Biochemist: The target is the EIIB type-1 domain of the N-acetylglucosamine-specific PTS component EIICBA from Klebsiella pneumoniae.

Target: TQLATSYIAAVGGTDNLKAIDACITRLRLTVGDSAKVNDAACKRLGASGVVKLNKQTIQVIVGAKAESIGDEMKKVVTRGPVA

Starting nanobody, numbered sequentially: QVQLQESGGGLVQAGGSLRLSCAASGNISSIDTTGWYRQAPGKERELVASIYRYGNTYYADSVKGRFTISRDNAKNTVYLQMNSLKPEDTAVYYCAASSWYFVGYSVRDESYYKYWGQGTQVTVSS

The predicted pose of the binder on its target:
């Protein structure tokens, strides 16, 4: 849970986070603005890298725990009926 | 792997109704979101309605109040009930599914939908 909350902060907070998915080694995220994603913070949390595919699409390479980190991030970021 | 099969399309008079079905098979536990897209001749494909894992729904403004998306978990089937059909609803309708957990309704990019059906033609005559 703390790790998931830290990754959410590192990628610009819940306001910057629009969609979450995870592959075997990567978090795949849609954000409002990829410029708000702090690569150094992600690396301090254990990521080997951040790939910014465009202004709104990123991948955080977190290794084998990607799916569990993604699941915990989803638990922290609640899906509203309108949002 | 997930396979999607649409059914229920056809020809209908304006004001009529159709119900589209999207039956899912394979690794269906990976699906978070199922949606219906449509593409009319000469137009870009657009999201019509979607239903999320926990039951939340989205409708495009052009169909709100006329179309209803629903899911039968026992049959692994998502339905699109289309009422009060208009000629402008004429299109090929596609079922699509995604593993993405969308935070709100703001992400509608087709590239996030990994699984697609073959499409079913809906034609609404005047």
């Amino acid at each position: 849970t703390q790790l998931a909350t830290s990754y959410i902060a590192a990628v610009g907070g819940t306001d910057n986070l629009k969609a979450i998915d995870a592959c075997i080694t990567r978090l795949r995220l849609t954000v409002g603005d990829s410029a708000k994603v702090n690569d150094a913070a992600c690396k301090r949390l254990g990521a080997s890298g951040v790939v910014k595919l465009n202004k709104q699409t990123i991948q955080v390479i977190v290794g084998a725990k990607a799916e569990s980190i993604g699941d915990e991030m989803k638990k922290v970021v609640t899906r509203g009926p309108v949002a | 792997q997930v396979q999607l099969q649409e059914s229920g399309g056809g020809l209908v008079q304006a004001g009529g109704s159709l119900r589209l079905s999207c039956a899912a098979s394979g690794n269906i536990s990976s699906i978070d979101t199922t949606g219906w897209y449509r593409q009319a001749p000469g137009k870009e494909r657009e999201l019509v309605a979607s239903i999320y894992r926990y039951g939340n729904t989205y409708y495009a403004d052009s169909v709100k109040g006329r179309f209803t998306i629903s899911r039968d978990n026992a049959k692994n089937t998502v339905y699109l009930q289309m009422n009060s059909l208009k000629p402008e609803d004429t299109a090929v309708y596609y079922c699509a599914a995604s593993s993405w957990y969308f935070v709100g309704y703001s992400v509608r990019d087709e590239s996030y939908y990994k699984y697609w059906g073959q499409g079913t033609q809906v034609t609404v005559s005047s």

Structural biologist: Every structure and outcome here is a prediction, untested by experiment.

Biochemist: What do the binder edits F102N and S106N do?

Structural biologist: Predicted binding is much weaker. In CDR3, F102 makes a backbone hydrogen bond to target R79, and S106 grazes target K18. The candidate cannot be placed reliably, so the cause is unclear.

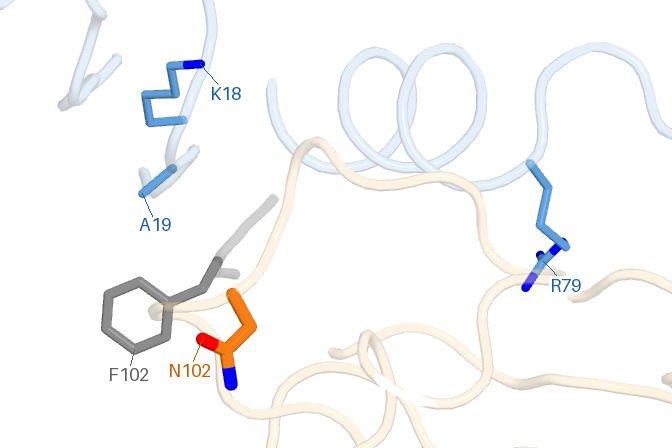
F102N near target K18, A19 and R79, with the old side chain gray, the new one orange and target residues blue. Only one of the repeated predictions is pictured each time, with dashes for its possible hydrogen bonds; the discussion ignores those that don't recur across predictions.

Biochemist: How about F102Y with V103L?

Structural biologist: Predicted affinity decreases sharply. V103 rests against target L17, K18 and V77, and its backbone bonds to K18. Leucine branches farther out and might fit poorly, but tyrosine also adds a hydroxyl, and no dependable pose emerges to separate them.

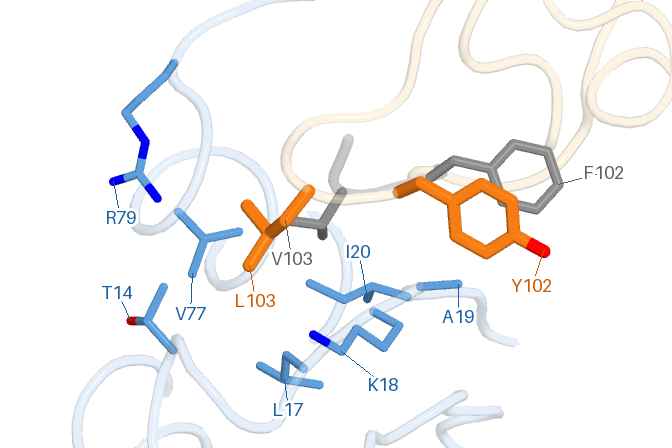
V103L and F102Y near target L17, K18, A19, V77 and R79.

Biochemist: And S99A with Y105V?

Structural biologist: The pair is predicted to be very damaging. Alanine lacks the hydroxyl of S99, which hydrogen-bonds to target D21, and valine offers less surface than Y105 lays against target P81 and V82. The new arrangement is uncertain.

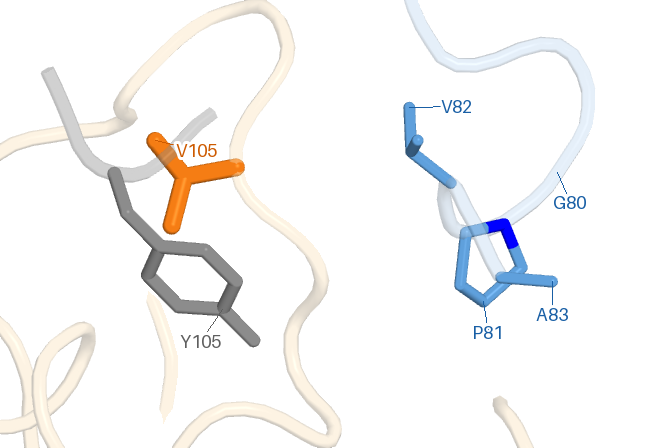
Y105V beside target G80, P81, V82 and A83.

Biochemist: What happens with W100N and Y101W?

Structural biologist: By the model, this candidate is far less likely to bind, and its position is unresolved. W100 covers target A19, I20, D21, R28 and L29, a span asparagine probably cannot match. Y101, against target I20, K74 and R79, becomes bulkier too.

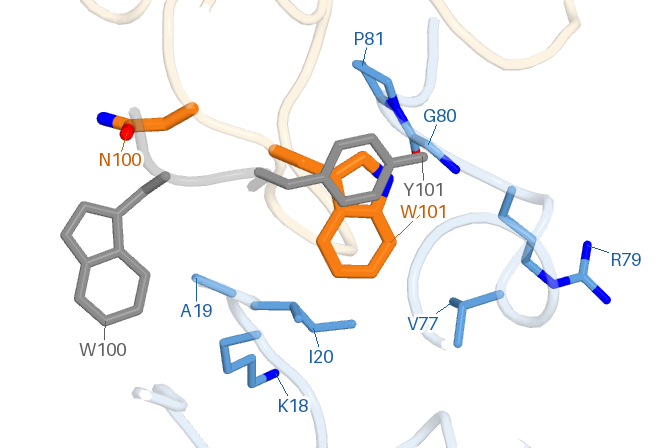
Y101W and W100N near target A19, I20, V77 and R79.

Biochemist: What about Y52T with S106T?

Structural biologist: The modelled interaction gets much stronger, making this the best design so far. In CDR2, Y52 leans on target R79, whereas T52 has no lasting contact. T106, like serine, only brushes target K18. The binder shifts: its Y101 leaves R79, and its Y54 settles against target D71 and K74, hydrogen-bonding to D71. Removing the ring at 52 may permit that move, though neither edit is tested alone.

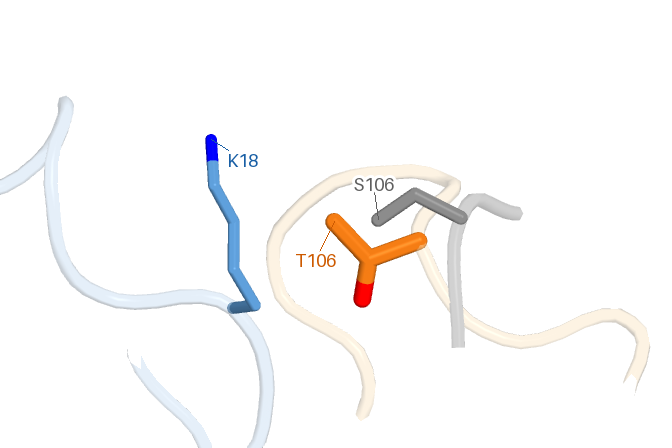
S106T beside target K18.

Biochemist: On that design, what do N56D and S99Y do?

Structural biologist: Predicted affinity falls steeply. N56 in CDR2 skims target T78, and S99 now skims target I20 and D21. A new charge or a bulky ring might not fit there, but no trustworthy pose shows which.

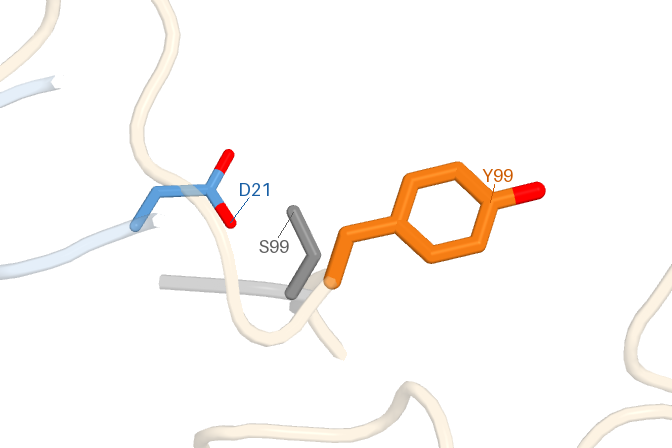
S99Y near target D21, overlaid on the earlier design's pose.

Biochemist: And Y54W with F102Y?

Structural biologist: Predicted binding is far weaker, with no clear placement. Y54 lies along target helix residues D71, K74, K75 and T78, and tryptophan lacks its hydroxyl for bonding to D71. F102 now sits on target A19, whose methyl group offers an added hydroxyl no partner.

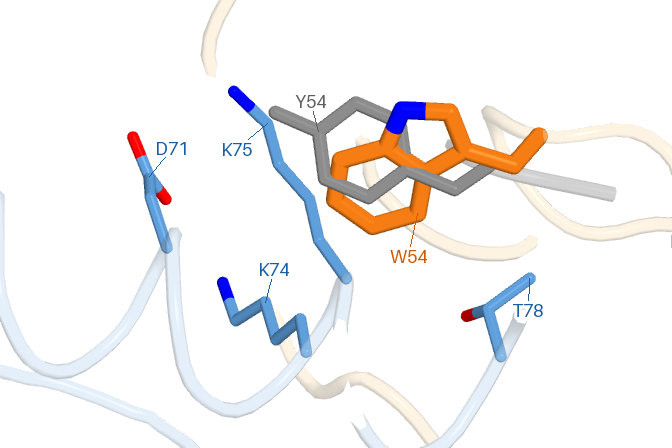
Y54W beside target D71, K74, K75 and T78.

Biochemist: How do Y101K and G104N fare?

Structural biologist: They are predicted to be highly damaging. K101 keeps the tyrosine's hydrogen bonds to target T78 and the I20 backbone, but trades side-chain contact with I20 for V77 and T78. N104, like glycine, makes no consistent contact. The binder's Y54 loses target D71, and its D32, in CDR1, loses a salt bridge to target K74. Another positive charge beside K74 may be unwelcome.

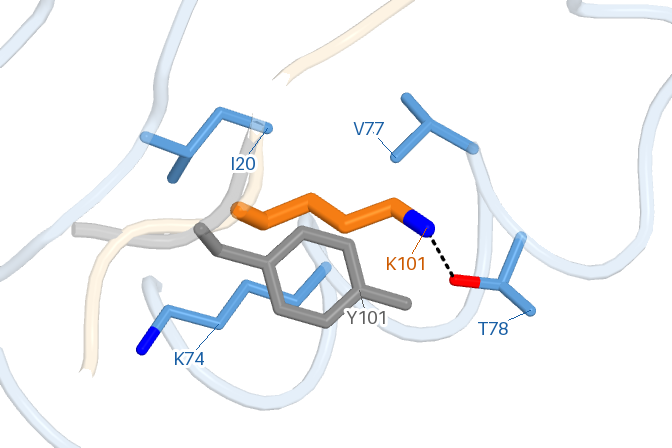
Y101K among target I20, K74, V77 and T78.

Biochemist: What about Y54N with W100Y?

Structural biologist: The modelled interaction gets much weaker, and the pose is undetermined. Both side chains shrink, plausibly leaving less cover for the target helix around D71 and the strands around I20 and R28.

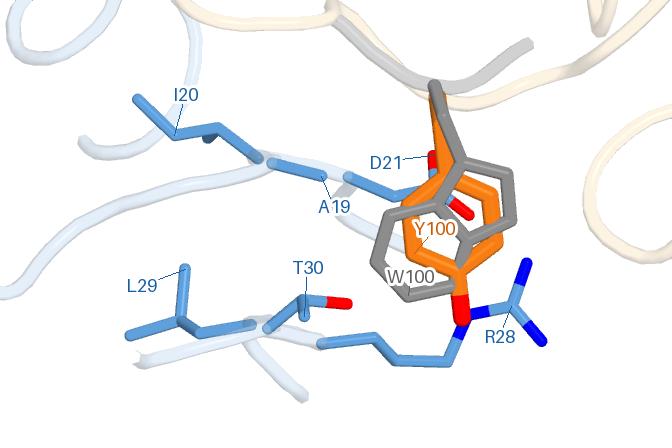
W100Y beside target A19, I20, D21, R28 and L29.

Biochemist: And F102L with V103I?

Structural biologist: Predicted affinity increases greatly, and this becomes the best design so far. I103 keeps valine's contacts with target L17, K18, I20 and V77, including the backbone bond to K18. L102 only grazes target K18 and A19, while the binder's Y112 now reaches A19, where F102 rested. Isoleucine may fill its hydrophobic site better, and leucine may make room for Y112, but the credit cannot be divided.

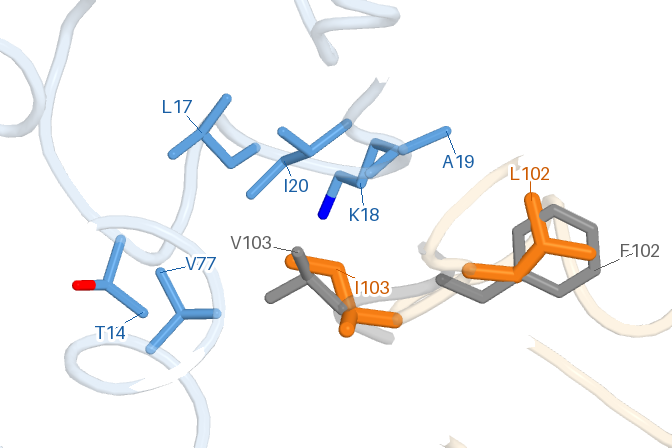
V103I and F102L near target L17, K18, A19, I20 and V77.

Biochemist: With those carried forward, what do Y101M and G104A do?

Structural biologist: The model makes binding much less likely. M101 keeps the backbone bond to target I20 but loses the ring's contact there and the hydrogen bond to target T78. A104 gains contact and a backbone bond with target K18, which glycine only brushes. Yet the binder's I103 slips off target V77, and its Y54 stops resting on target D71.

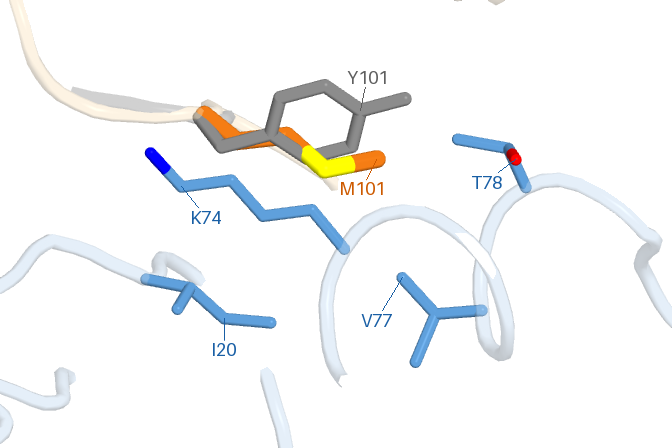
Y101M among target I20, K74, V77 and T78.

Biochemist: How about D32E with Y101G?

Structural biologist: Predicted binding is weaker. E32 preserves the salt bridge to target K74 but brings its negative charge near target D71. G101 retains only the backbone bond to target I20. The binder's Y54 loses D71, while new contacts from its T52 to target T78 and Y54 to target G80 may partly compensate.

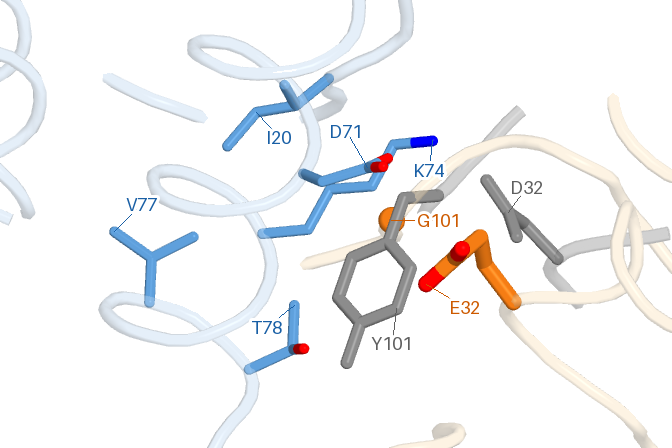
Y101G and D32E near target I20, D71, K74 and T78.

Biochemist: And D32N with L102F?

Structural biologist: Together they are predicted to be severely damaging. Neutral N32 reduces the salt bridge with target K74 to a hydrogen bond. F102 returns to target A19 and the binder's Y112 loses it, suggesting that the rings compete for that spot.

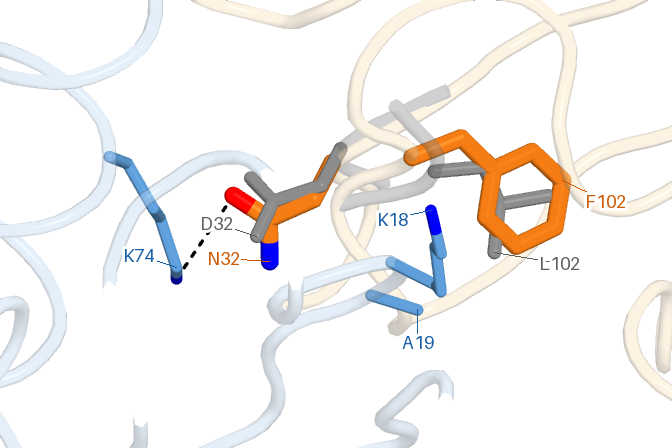
D32N and L102F near target K18, A19 and K74.

Biochemist: What happens with Y101N and Y112R?

Structural biologist: Predicted affinity drops a long way. N101 keeps the backbone bond to target I20 and contact with K74, but loses side-chain contact with I20 and the bond to T78. In CDR3, R112 still hydrogen-bonds to target T30 but no longer covers A19. Polar contacts apparently cannot replace these rings.

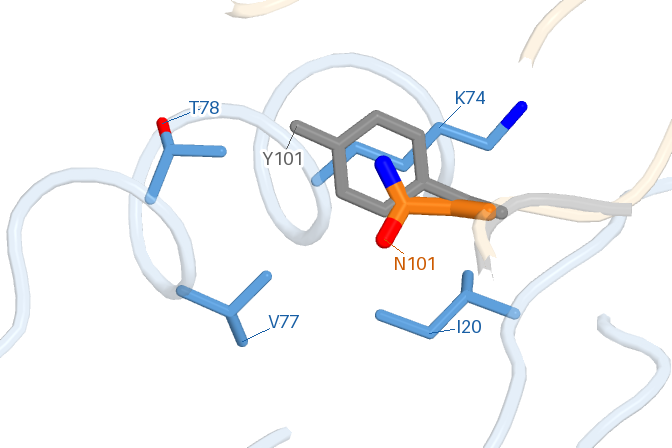
Y101N among target I20, K74, V77 and T78.

Biochemist: What about Y54G with L102R?

Structural biologist: This candidate is much less likely to bind, by the model, and has no credible pose. Glycine removes the ring lying on the target helix, and arginine would bring positive charge near target K18.

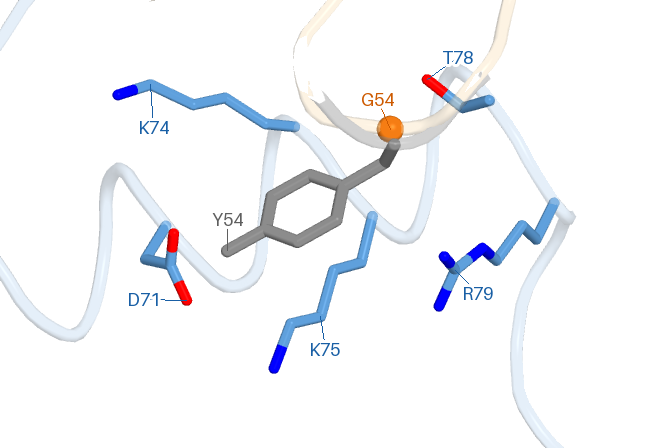
Y54G beside target D71, K74, K75 and T78, overlaid on the earlier design's pose.

Biochemist: And Y54R with G104D?

Structural biologist: The modelled interaction gets far weaker. Opposite charges might be expected to pair, but R54 misses target D71 and merely skims T78, while D104 only brushes target K18. Tyrosine's helix contacts disappear, as does the salt bridge from binder D32 to target K74.

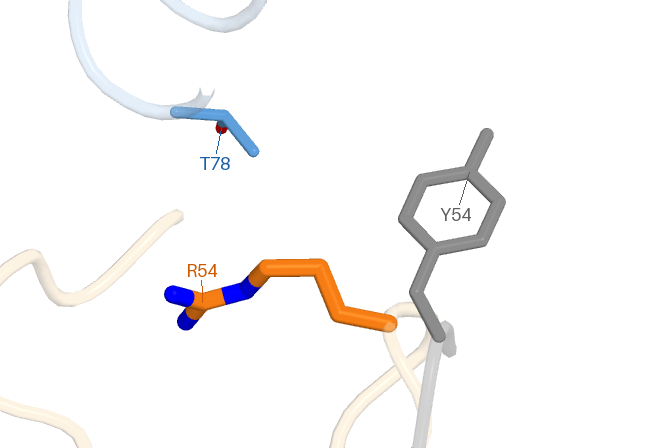
Y54R near target T78, with the old binder overlaid on the new pose.

Biochemist: How do S99H and I103A fare?

Structural biologist: Predicted binding is considerably weaker. H99, like serine, hardly engages the target. A103 keeps the backbone bond to target K18 but gives up isoleucine's fit against L17, K18, I20 and V77. The binder shifts and its Y54 loses target D71, so the backbone bond alone seems insufficient.

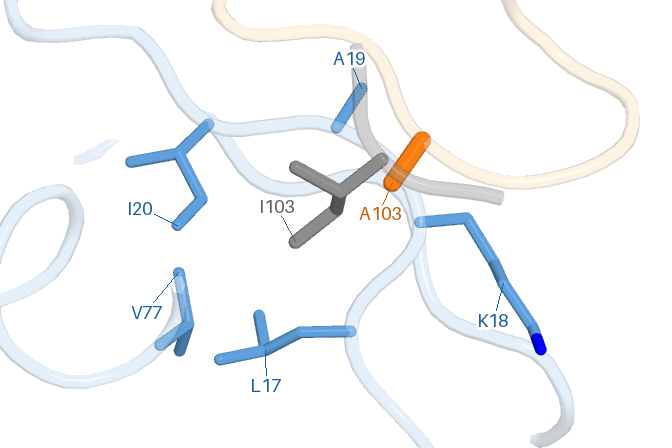
I103A among target L17, K18, I20 and V77.

Biochemist: What about I103S with T106P?

Structural biologist: Predicted affinity decreases drastically, and the pose is unreliable. Serine is small and polar for isoleucine's hydrophobic site. T106 by now touches target K18, A19 and T30 and hydrogen-bonds to the K18 backbone, a bond proline has no hydroxyl or amide hydrogen to donate.

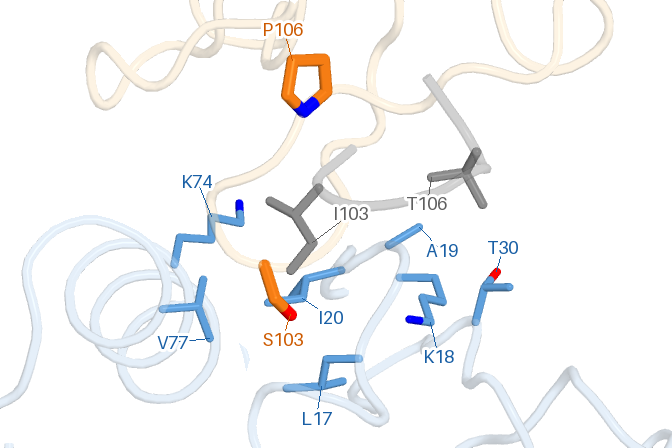
I103S and T106P near target L17, K18, A19, T30 and V77, overlaid on the earlier design's pose.

Biochemist: Which design is best overall?

Structural biologist: The one carrying Y52T, F102L, V103I and S106T. Its interface is confidently modelled, and predicted binding is much stronger than at the start.

Final sequence: QVQLQESGGGLVQAGGSLRLSCAASGNISSIDTTGWYRQAPGKERELVASITRYGNTYYADSVKGRFTISRDNAKNTVYLQMNSLKPEDTAVYYCAASSWYLIGYTVRDESYYKYWGQGTQVTVSS

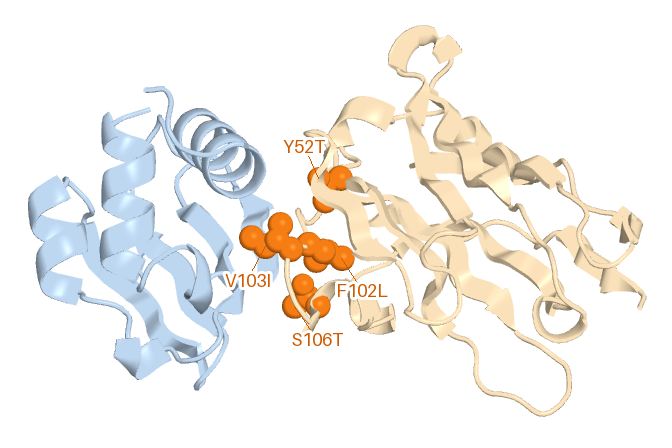
The final complex, with the target pale blue, the binder pale orange and side chains that differ from the start as orange spheres.

Biochemist: What does this target want from a binder?

Structural biologist: The predictions favor a CDR3 whose backbone bonds to the target strand through Y101 to I20 and I103 to K18. They favor broad tryptophan at 100, tyrosine at 101 reaching target T78, and a hydrophobic side chain branched near the backbone at 103, against target L17 and V77. Binder T106 and Y112 cover target A19 and T30, with leucine at 102 apparently leaving room. On the target helix, they favor tyrosine at 54 bonding to D71 and a short acid at 32 pairing with K74, with small threonine at 52.

Because edits come in pairs, single-position lessons remain inferences. The predictions argue against replacing the aromatics at 54, 100 and 101, shrinking 103, or neutralizing or lengthening D32, and against gaining a contact at the cost of the binder's hold on either strand or helix.